Editing a nanobody against profilin-1

The starting design is a nanobody (VHH) modelled across strands, loops and helices of profilin-1, an actin-binding protein from Caenorhabditis elegans.

Target sequence: MSGWNAYIDTMTAAAPSIKRCAIVGAADGSVWARTEADNVFKASEEELKTFVALFNDVTQVPAKGADIEGVHYVVPRTEESLIFGKKENTGFFAVKTKSAVLIAVYEGPNEVAAQVRKAVESMQTYLNNAGY

Starting binder sequence: EVQLVESGGGLVQPGGSLTLSCAASGFTFDDYALAWYRQAPGKKRELVAGISSGGDTVYMDSVKGRFTISRDNAKNSVYLQMNSLRAEDTAVYYCAAPDSSGYGFDYWGQGTLVTVSS

Folding the sequences together gives this model.
């Protein structure tokens, strides 16, 4: 019953607009869990290592944007443990926990983005409280 | 407090060009990404182009190579140069800026209408 896949299921159930998501190690971007099958989260090891390193100084991210799954996003702003990006009718939210980065890629307008943010931040809080 | 005022819309023939302008105030313009959105009749708003605080850009696929977003920080202004216009580019175009506590581009202007018609 345990496993990182259950957290993937929890986030996608909380925000149905999430198309792909992953939980990756904050130190190295190693994939702990991701959406699979028809909605595989496809990011390279090198891309994820670069992506999680953005959390070392989030204040630099809005100047240069961010890449996930080979897609470049504009980053409107950041918070200490939150990076989010926009491209066309898609976007992502990424939050850092003690040990991990949660990444959710979604489709939809800004109204949907609020639901996605809530889902990933709720999981961020849960994992932090559990020591992760 | 935040104000975004678009201008430059109008009627243009297919293949023509327009430059949209957006004057911004009420926030520290240099620190934020800015975007142009559009909304065609009966459709949802869609992000056309975004520009980071450092000048990096993102475009929707259908406008890439035809539209250019730019910013002039000295004038607190963002621009959208639209070339090779097509009928499907007909829409109200909105300048957008992020809210410091929001989840995207949350502040919007009133919009400027672009009509591409033969």
């Amino acid at each position: 019953m345990s496993g990182w896949n259950a957290y993937i299921d929890t986030m996608t159930a909380a925000a149905p607009s999430i198309k792909r998501c992953a939980i990756v190690g904050a130190a190295d971007g190693s994939v702990w869990a991701r959406t699979e099958a028809d909605n595989v989260f496809k990011a390279s090891e090198e891309e994820l290592k670069t992506f999680v390193a953005l959390f070392n100084d989030v204040t630099q991210v809005p100047a240069k944007g961010a890449d996930i799954e080979g897609v470049h996003y504009v980053v409107p702003r950041t918070e200490e443990s939150l990076i989010f990006g926009k491209k066309e009718n898609t976007g992502f939210f990424a939050v850092k926990t003690k040990s991990a980065v949660l990444i959710a890629v979604y489709e939809g307008p800004n109204e949907v983005a609020a639901q996605v943010r809530k889902a990933v931040e709720s999981m961020q809080t849960y994992l932090n409280n559990a020591g992760y | 407090e935040v104000q975004l005022v678009e201008s430059g819309g109008g009627l243009v023939q297919p293949g023509g060009s327009l430059t949209l302008s957006c004057a911004a105030s009420g926030f520290t313009f240099d620190d934020y990404a800015l975007a142009w959105y559009r909304q065609a009749p009966g459709k949802k708003r869609e992000l056309v182009a975004g520009i980071s605080s450092g000048g990096d850009t993102v475009y929707m696929d259908s406008v890439k190579g035809r539209f250019t977003i730019s910013r002039d920080n000295a004038k607190n202004s963002v621009y959208l140069q639209m070339n090779s216009l097509r009928a499907e580019d007909t829409a109200v175009y909105y300048c957008a800026a992020p809210d410091s506590s929001g989840y995207g581009f949350d502040y919007w202007g009133q919009g400027t209408l672009v009509t591409v018609s033969s």

All structures and binding outcomes here are computer predictions, not measurements. Numbering runs sequentially along each chain, without an antibody scheme. Target residues are marked as such; the rest are the binder's.

CDR2 lies against target P62 to K64 and H72 to V74, while framework D61 forms a salt bridge with target K87. A33 of CDR1 rests on target P76. In CDR3, the backbone of residues 99 to 102 hydrogen-bonds to target R77 and R117, Y103 meets target F93 and a nearby helix, and F105 covers target V74, P76 and K86. Each step edits the incumbent, the best design so far.

1. Are D99S, S100Y and S101E together deleterious to binding? Prediction: Yes, deleterious, and the starting design stays. The original CDR3 residues hold target R77 and R117 through their backbone, whereas the variant cannot be placed reliably. A bulky tyrosine might disturb the loop, but no single edit can be blamed.

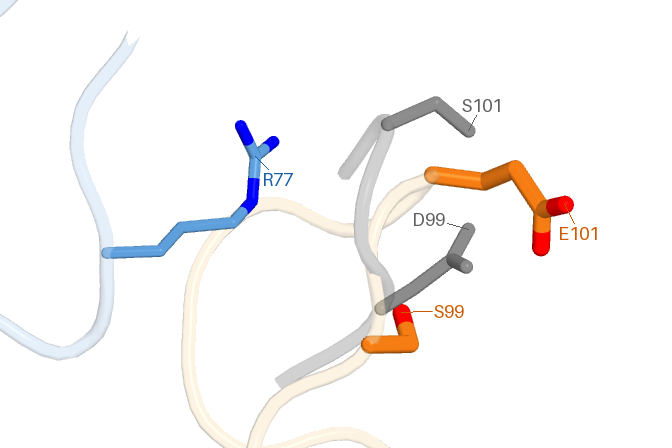
S101E and D99S near target R77, with old side chains in gray, new ones in orange and target residues in blue. In every panel, a dashed line is a polar contact in that particular model; only those that persist from model to model count as bonds in the text.

2. Does combining D56S, G102D, Y103L and F105H improve, impair or maintain binding? Prediction: It likely impairs binding severely, so the edits are dropped. In the incumbent, D56 of CDR2 hydrogen-bonds to target H72, the G102 backbone bonds to target R77 and R117, and Y103 and F105 cover largely nonpolar patches. The variant has no dependable pose. Weaker hydrophobic packing and the loss of a flexible glycine are both plausible causes.

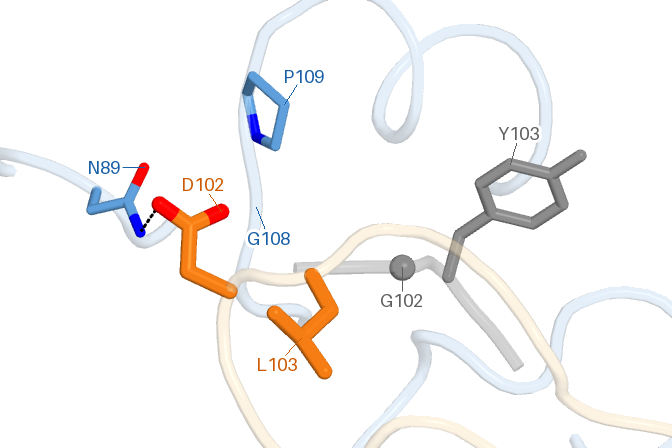
Y103L and G102D, with the old binder laid onto the new pose beside target N89, G108 and P109.

3. Are D99L and S101E tolerated without loss of affinity? Prediction: Yes, with affinity about unchanged; the incumbent stays. Position 99 gives up its backbone hydrogen bond to target R77, while that of position 101 switches from target R117 to target R77. L47 gains contact with target K87, and F105 loses its bond to target N110. These changes may roughly cancel.

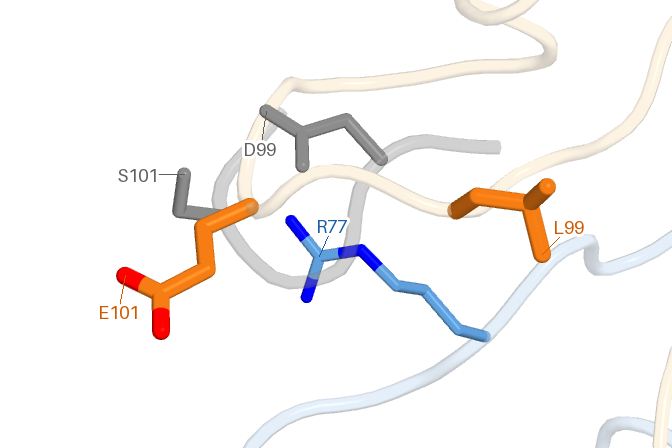
S101E and D99L beside target R77.

4. Would a variant with D99R, S100P and S101E outcompete the incumbent? Prediction: No, it would probably lose, and it is set aside. Positions 99 and 100 keep their backbone bonds to target R77, but positions 101 and 102 lose theirs to target R117. Y103 shifts from target N110 and A113 toward target R117. Proline may constrain the loop, and an added arginine may suit this positively charged patch poorly.

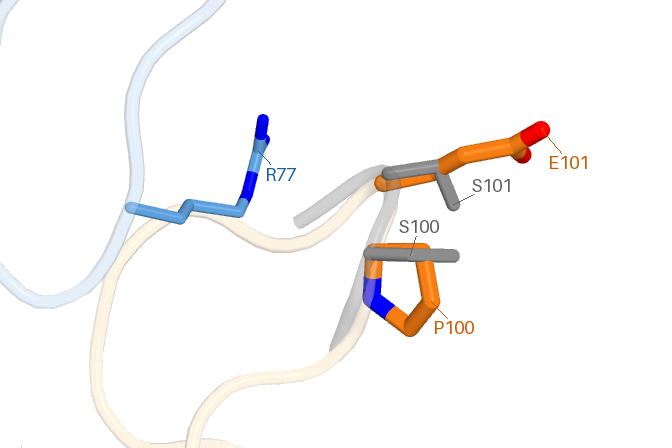
S100P and S101E beside target R77.

5. Is binding lost with L34M, S52G, G55D, D99T and S101E? Prediction: No, there is a large gain, and all five edits enter the new incumbent. In CDR2, S52 hydrogen-bonds to the backbone of target A63, whereas G52 only grazes target P62 and V74. Position 34 remains out of steady contact, position 55 still just brushes target A63, and positions 99 and 101 keep their backbone bonds. Elsewhere, A33 gains a backbone-to-backbone hydrogen bond with target P76, S53 settles against target P62, and L47 reaches target K87. Removing the serine side chain may let the loops sit closer, though the credit belongs to the whole set.

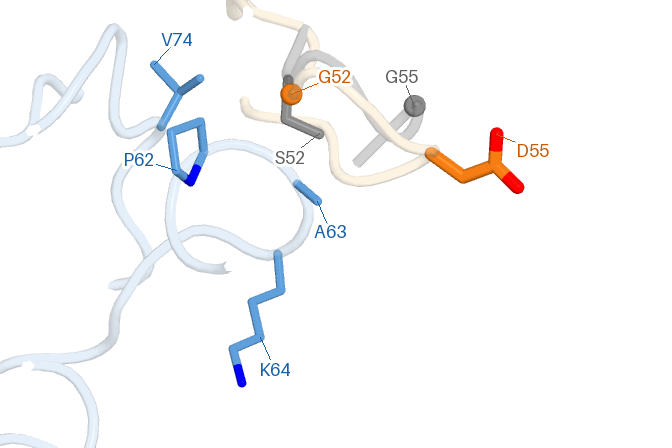
S52G and G55D with target P62, A63, K64 and V74.

6. Is D31T deleterious to binding? Prediction: No, it is neutral, and it is not carried forward. Either side chain at this CDR1 position only skims target P62. Y103 picks up contact with target F84 and a hydrogen bond to target E121, without evident benefit. Position 31 seems too peripheral for its charge to matter much.

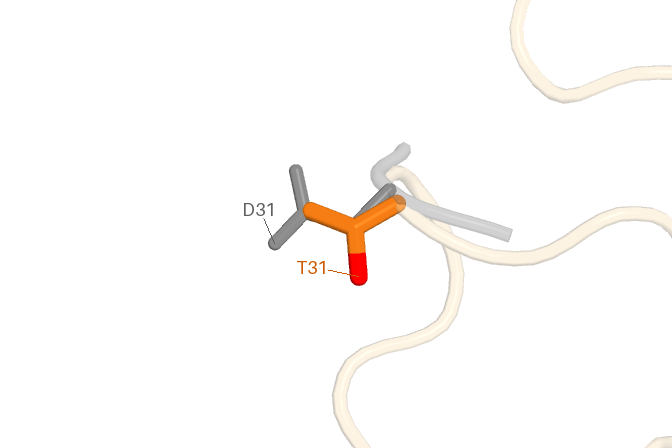
D31T, with no target residue near enough to be drawn.

7. Do S53N, T99D and Y103W together improve, impair or maintain binding? Prediction: They likely impair it greatly, and the incumbent holds. N53 and D99 retain the hydrogen bonds of the residues they replace. Y103 lies against target F93, A114 and R117, while the larger W103 spreads over target R77, E79, L82, F84, F93 and R117. D56 gains a backbone bond to target A63, but A33 loses its bond to target P76, Y32 leaves target R77, and L47 leaves target K86. The bigger ring may find room at the expense of the fit elsewhere, although this step does not isolate it.

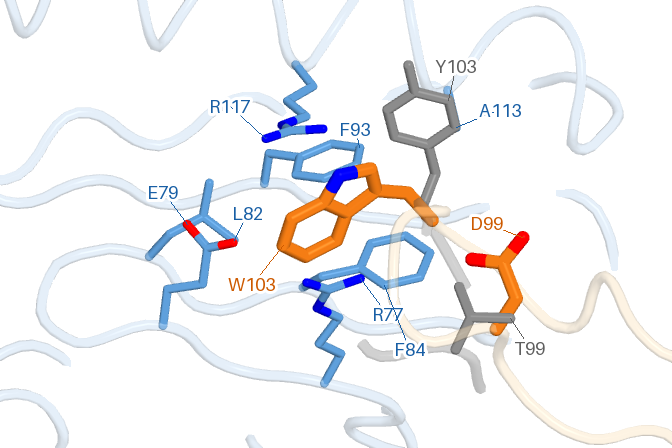
Y103W and T99D among target R77, E79, L82, F84, F93, A113 and R117.

8. Is G54A tolerated without loss of affinity? Prediction: Yes, affinity is essentially unchanged, and the incumbent stays. The added methyl turns a glancing approach to target P62 and A63 into packing against the latter, while V58 loses contact with target K87. CDR2 appears to have room for a small side chain here.

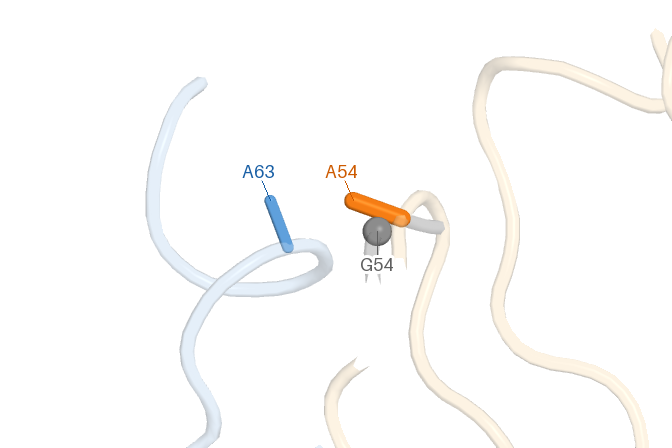
G54A beside target A63.

9. Would the S53T variant outcompete the incumbent? Prediction: Plausibly not; they look evenly matched, so the edit is not kept. Threonine preserves serine's hydroxyl, along with its hydrogen bonds to the backbone of target P62 and A63. Y103 trades target R117 for target N110, and V58 slips off target K87. The extra methyl seems to add little alone.

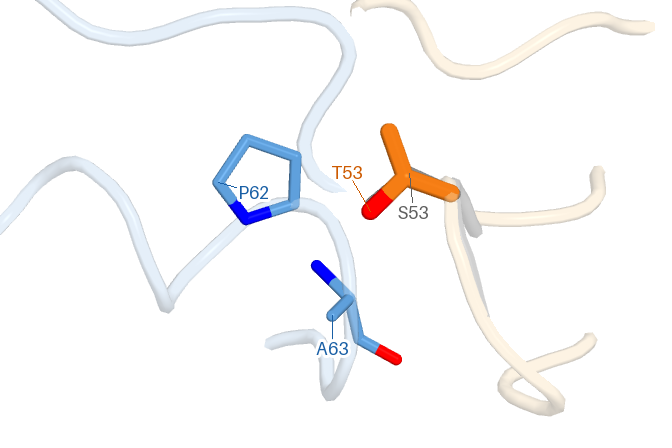
S53T beside target P62 and A63.

10. Is binding lost with S53T, G54A and S100E together? Prediction: No, it is gained, and this variant becomes the incumbent. T53 keeps serine's contacts, A54 only brushes target A63, and position 100 retains its backbone bond to target R77. V58 loses target K87, so the contacts do not explain the gain. Since each CDR2 edit is neutral alone, either S100E or the combination appears responsible. A negative charge near target R77 could help without forming a salt bridge.

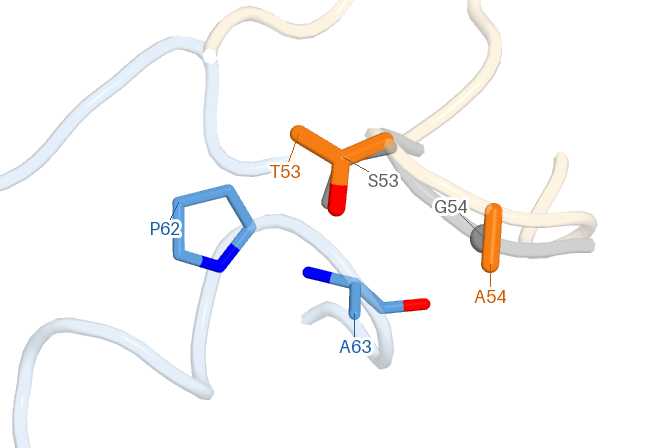
S53T and G54A beside target P62 and A63.

11. Is A33M deleterious to binding? Prediction: Yes, strongly, and alanine stays. A33 both nestles against target P76 and shares a backbone hydrogen bond with it. With methionine, no trustworthy placement of the binder emerges. Backbones this close probably leave too little room for a long side chain.

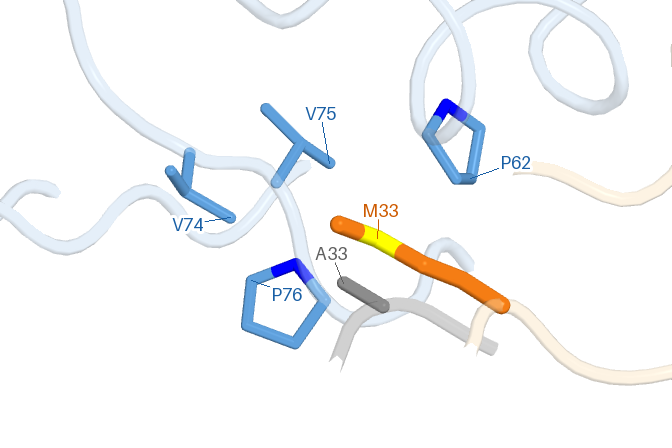
A33M with target P62, V74, V75 and P76.

12. Does pairing I51V with E100D improve, impair or maintain binding? Prediction: It likely improves binding slightly, and both edits are carried forward. Each removes one carbon while preserving the side chain's character. Position 51 in CDR2 still only grazes target V74, and position 100 keeps its charge and its backbone bond to target R77. V58 regains contact with target K87, which may contribute, but the effects of the two edits cannot be separated.

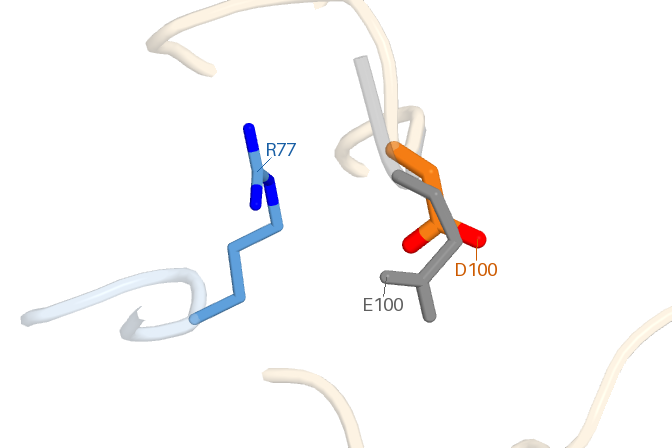
E100D beside target R77.

13. Is G104Y tolerated without loss of affinity? Prediction: No, much affinity is lost, and glycine stays. G104 in CDR3 sits lightly by target P76, F84, K86 and N110. Tyrosine presses against target F84, F93, N110, A113 and A114 and hydrogen-bonds to target A114 and R117. Meanwhile, Y103 comes to rest on target R77 and E79, Y32 loses target R77, and both L47 and V58 lose target K87. The new ring may act as a wedge, making local contacts while unseating others.

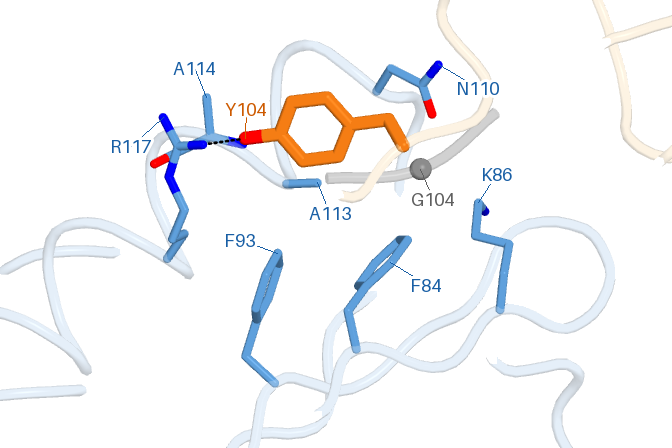
G104Y among target F84, K86, F93, N110, A113, A114 and R117.

14. Would the Y103W variant outcompete the incumbent? Prediction: No, plausibly it would lose by a wide margin, so tyrosine stays. Y103 hydrogen-bonds to target E79 and lies against target L82, F84, F93 and R117. Tryptophan gives up these contacts for target N110, E111 and A113, while L47 loses target K86 and K87, and V58 loses target H72. The ring sits differently here than in step 7, yet both variants shed distant contacts, suggesting that its bulk disturbs the overall fit.

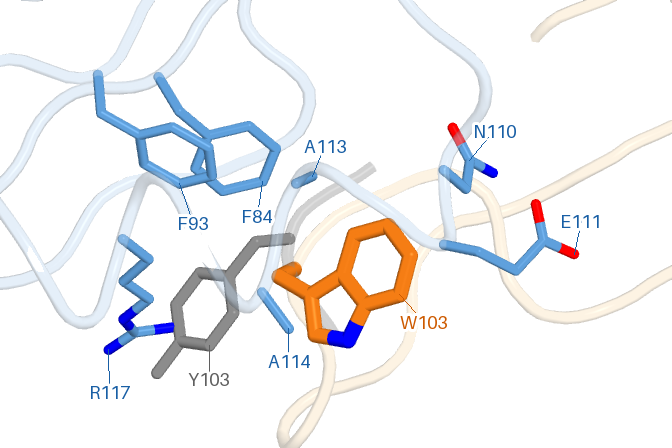
Y103W among target F84, F93, N110, E111, A113, A114 and R117.

The best design overall is the incumbent from step 12, which has a confidently modelled interface and is predicted to bind far better than the start. It carries L34M, I51V, S52G, S53T, G54A, G55D, D99T, S100D and S101E.

Final binder sequence: EVQLVESGGGLVQPGGSLTLSCAASGFTFDDYAMAWYRQAPGKKRELVAGVGTADDTVYMDSVKGRFTISRDNAKNSVYLQMNSLRAEDTAVYYCAAPTDEGYGFDYWGQGTLVTVSS

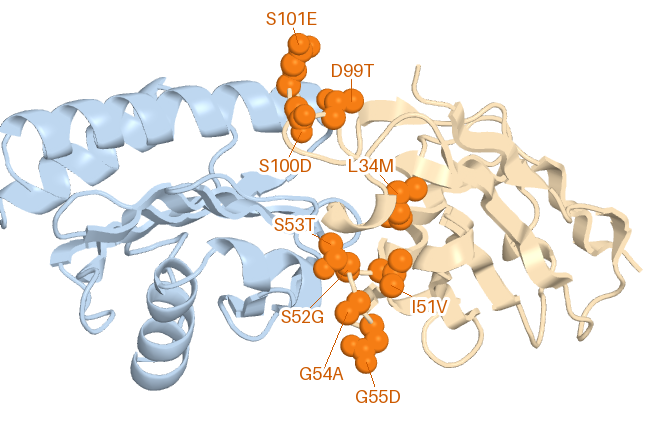
The whole final complex, with the target in pale blue, the binder in pale orange and side chains that differ from the start as orange spheres.

The predictions favor a close backbone fit around target P76 and R77. That means a small alanine at 33 and a CDR3 whose backbone at 99, 100 and 102 can hydrogen-bond to the arginine. Acidic side chains at 100 and 101 and glycine at 52 accompany the predicted gains, though none is tested alone. Tyrosine suits 103, offering a ring to target L82, F84 and F93 and a hydrogen bond to target E79, while F105 covers target V74 and P76.

Around this core, serine or threonine at 53 suits the backbone of target P62 and A63, and D56 hydrogen-bonds to target H72. Nonpolar L47, V58 and M60 cover target H72 to V74 and K86 to E88, and acidic D61 pairs with target K87. The predictions most clearly disfavor added bulk at 33, 103 and 104: even where a larger side chain makes new contacts of its own, the design as a whole fares much worse.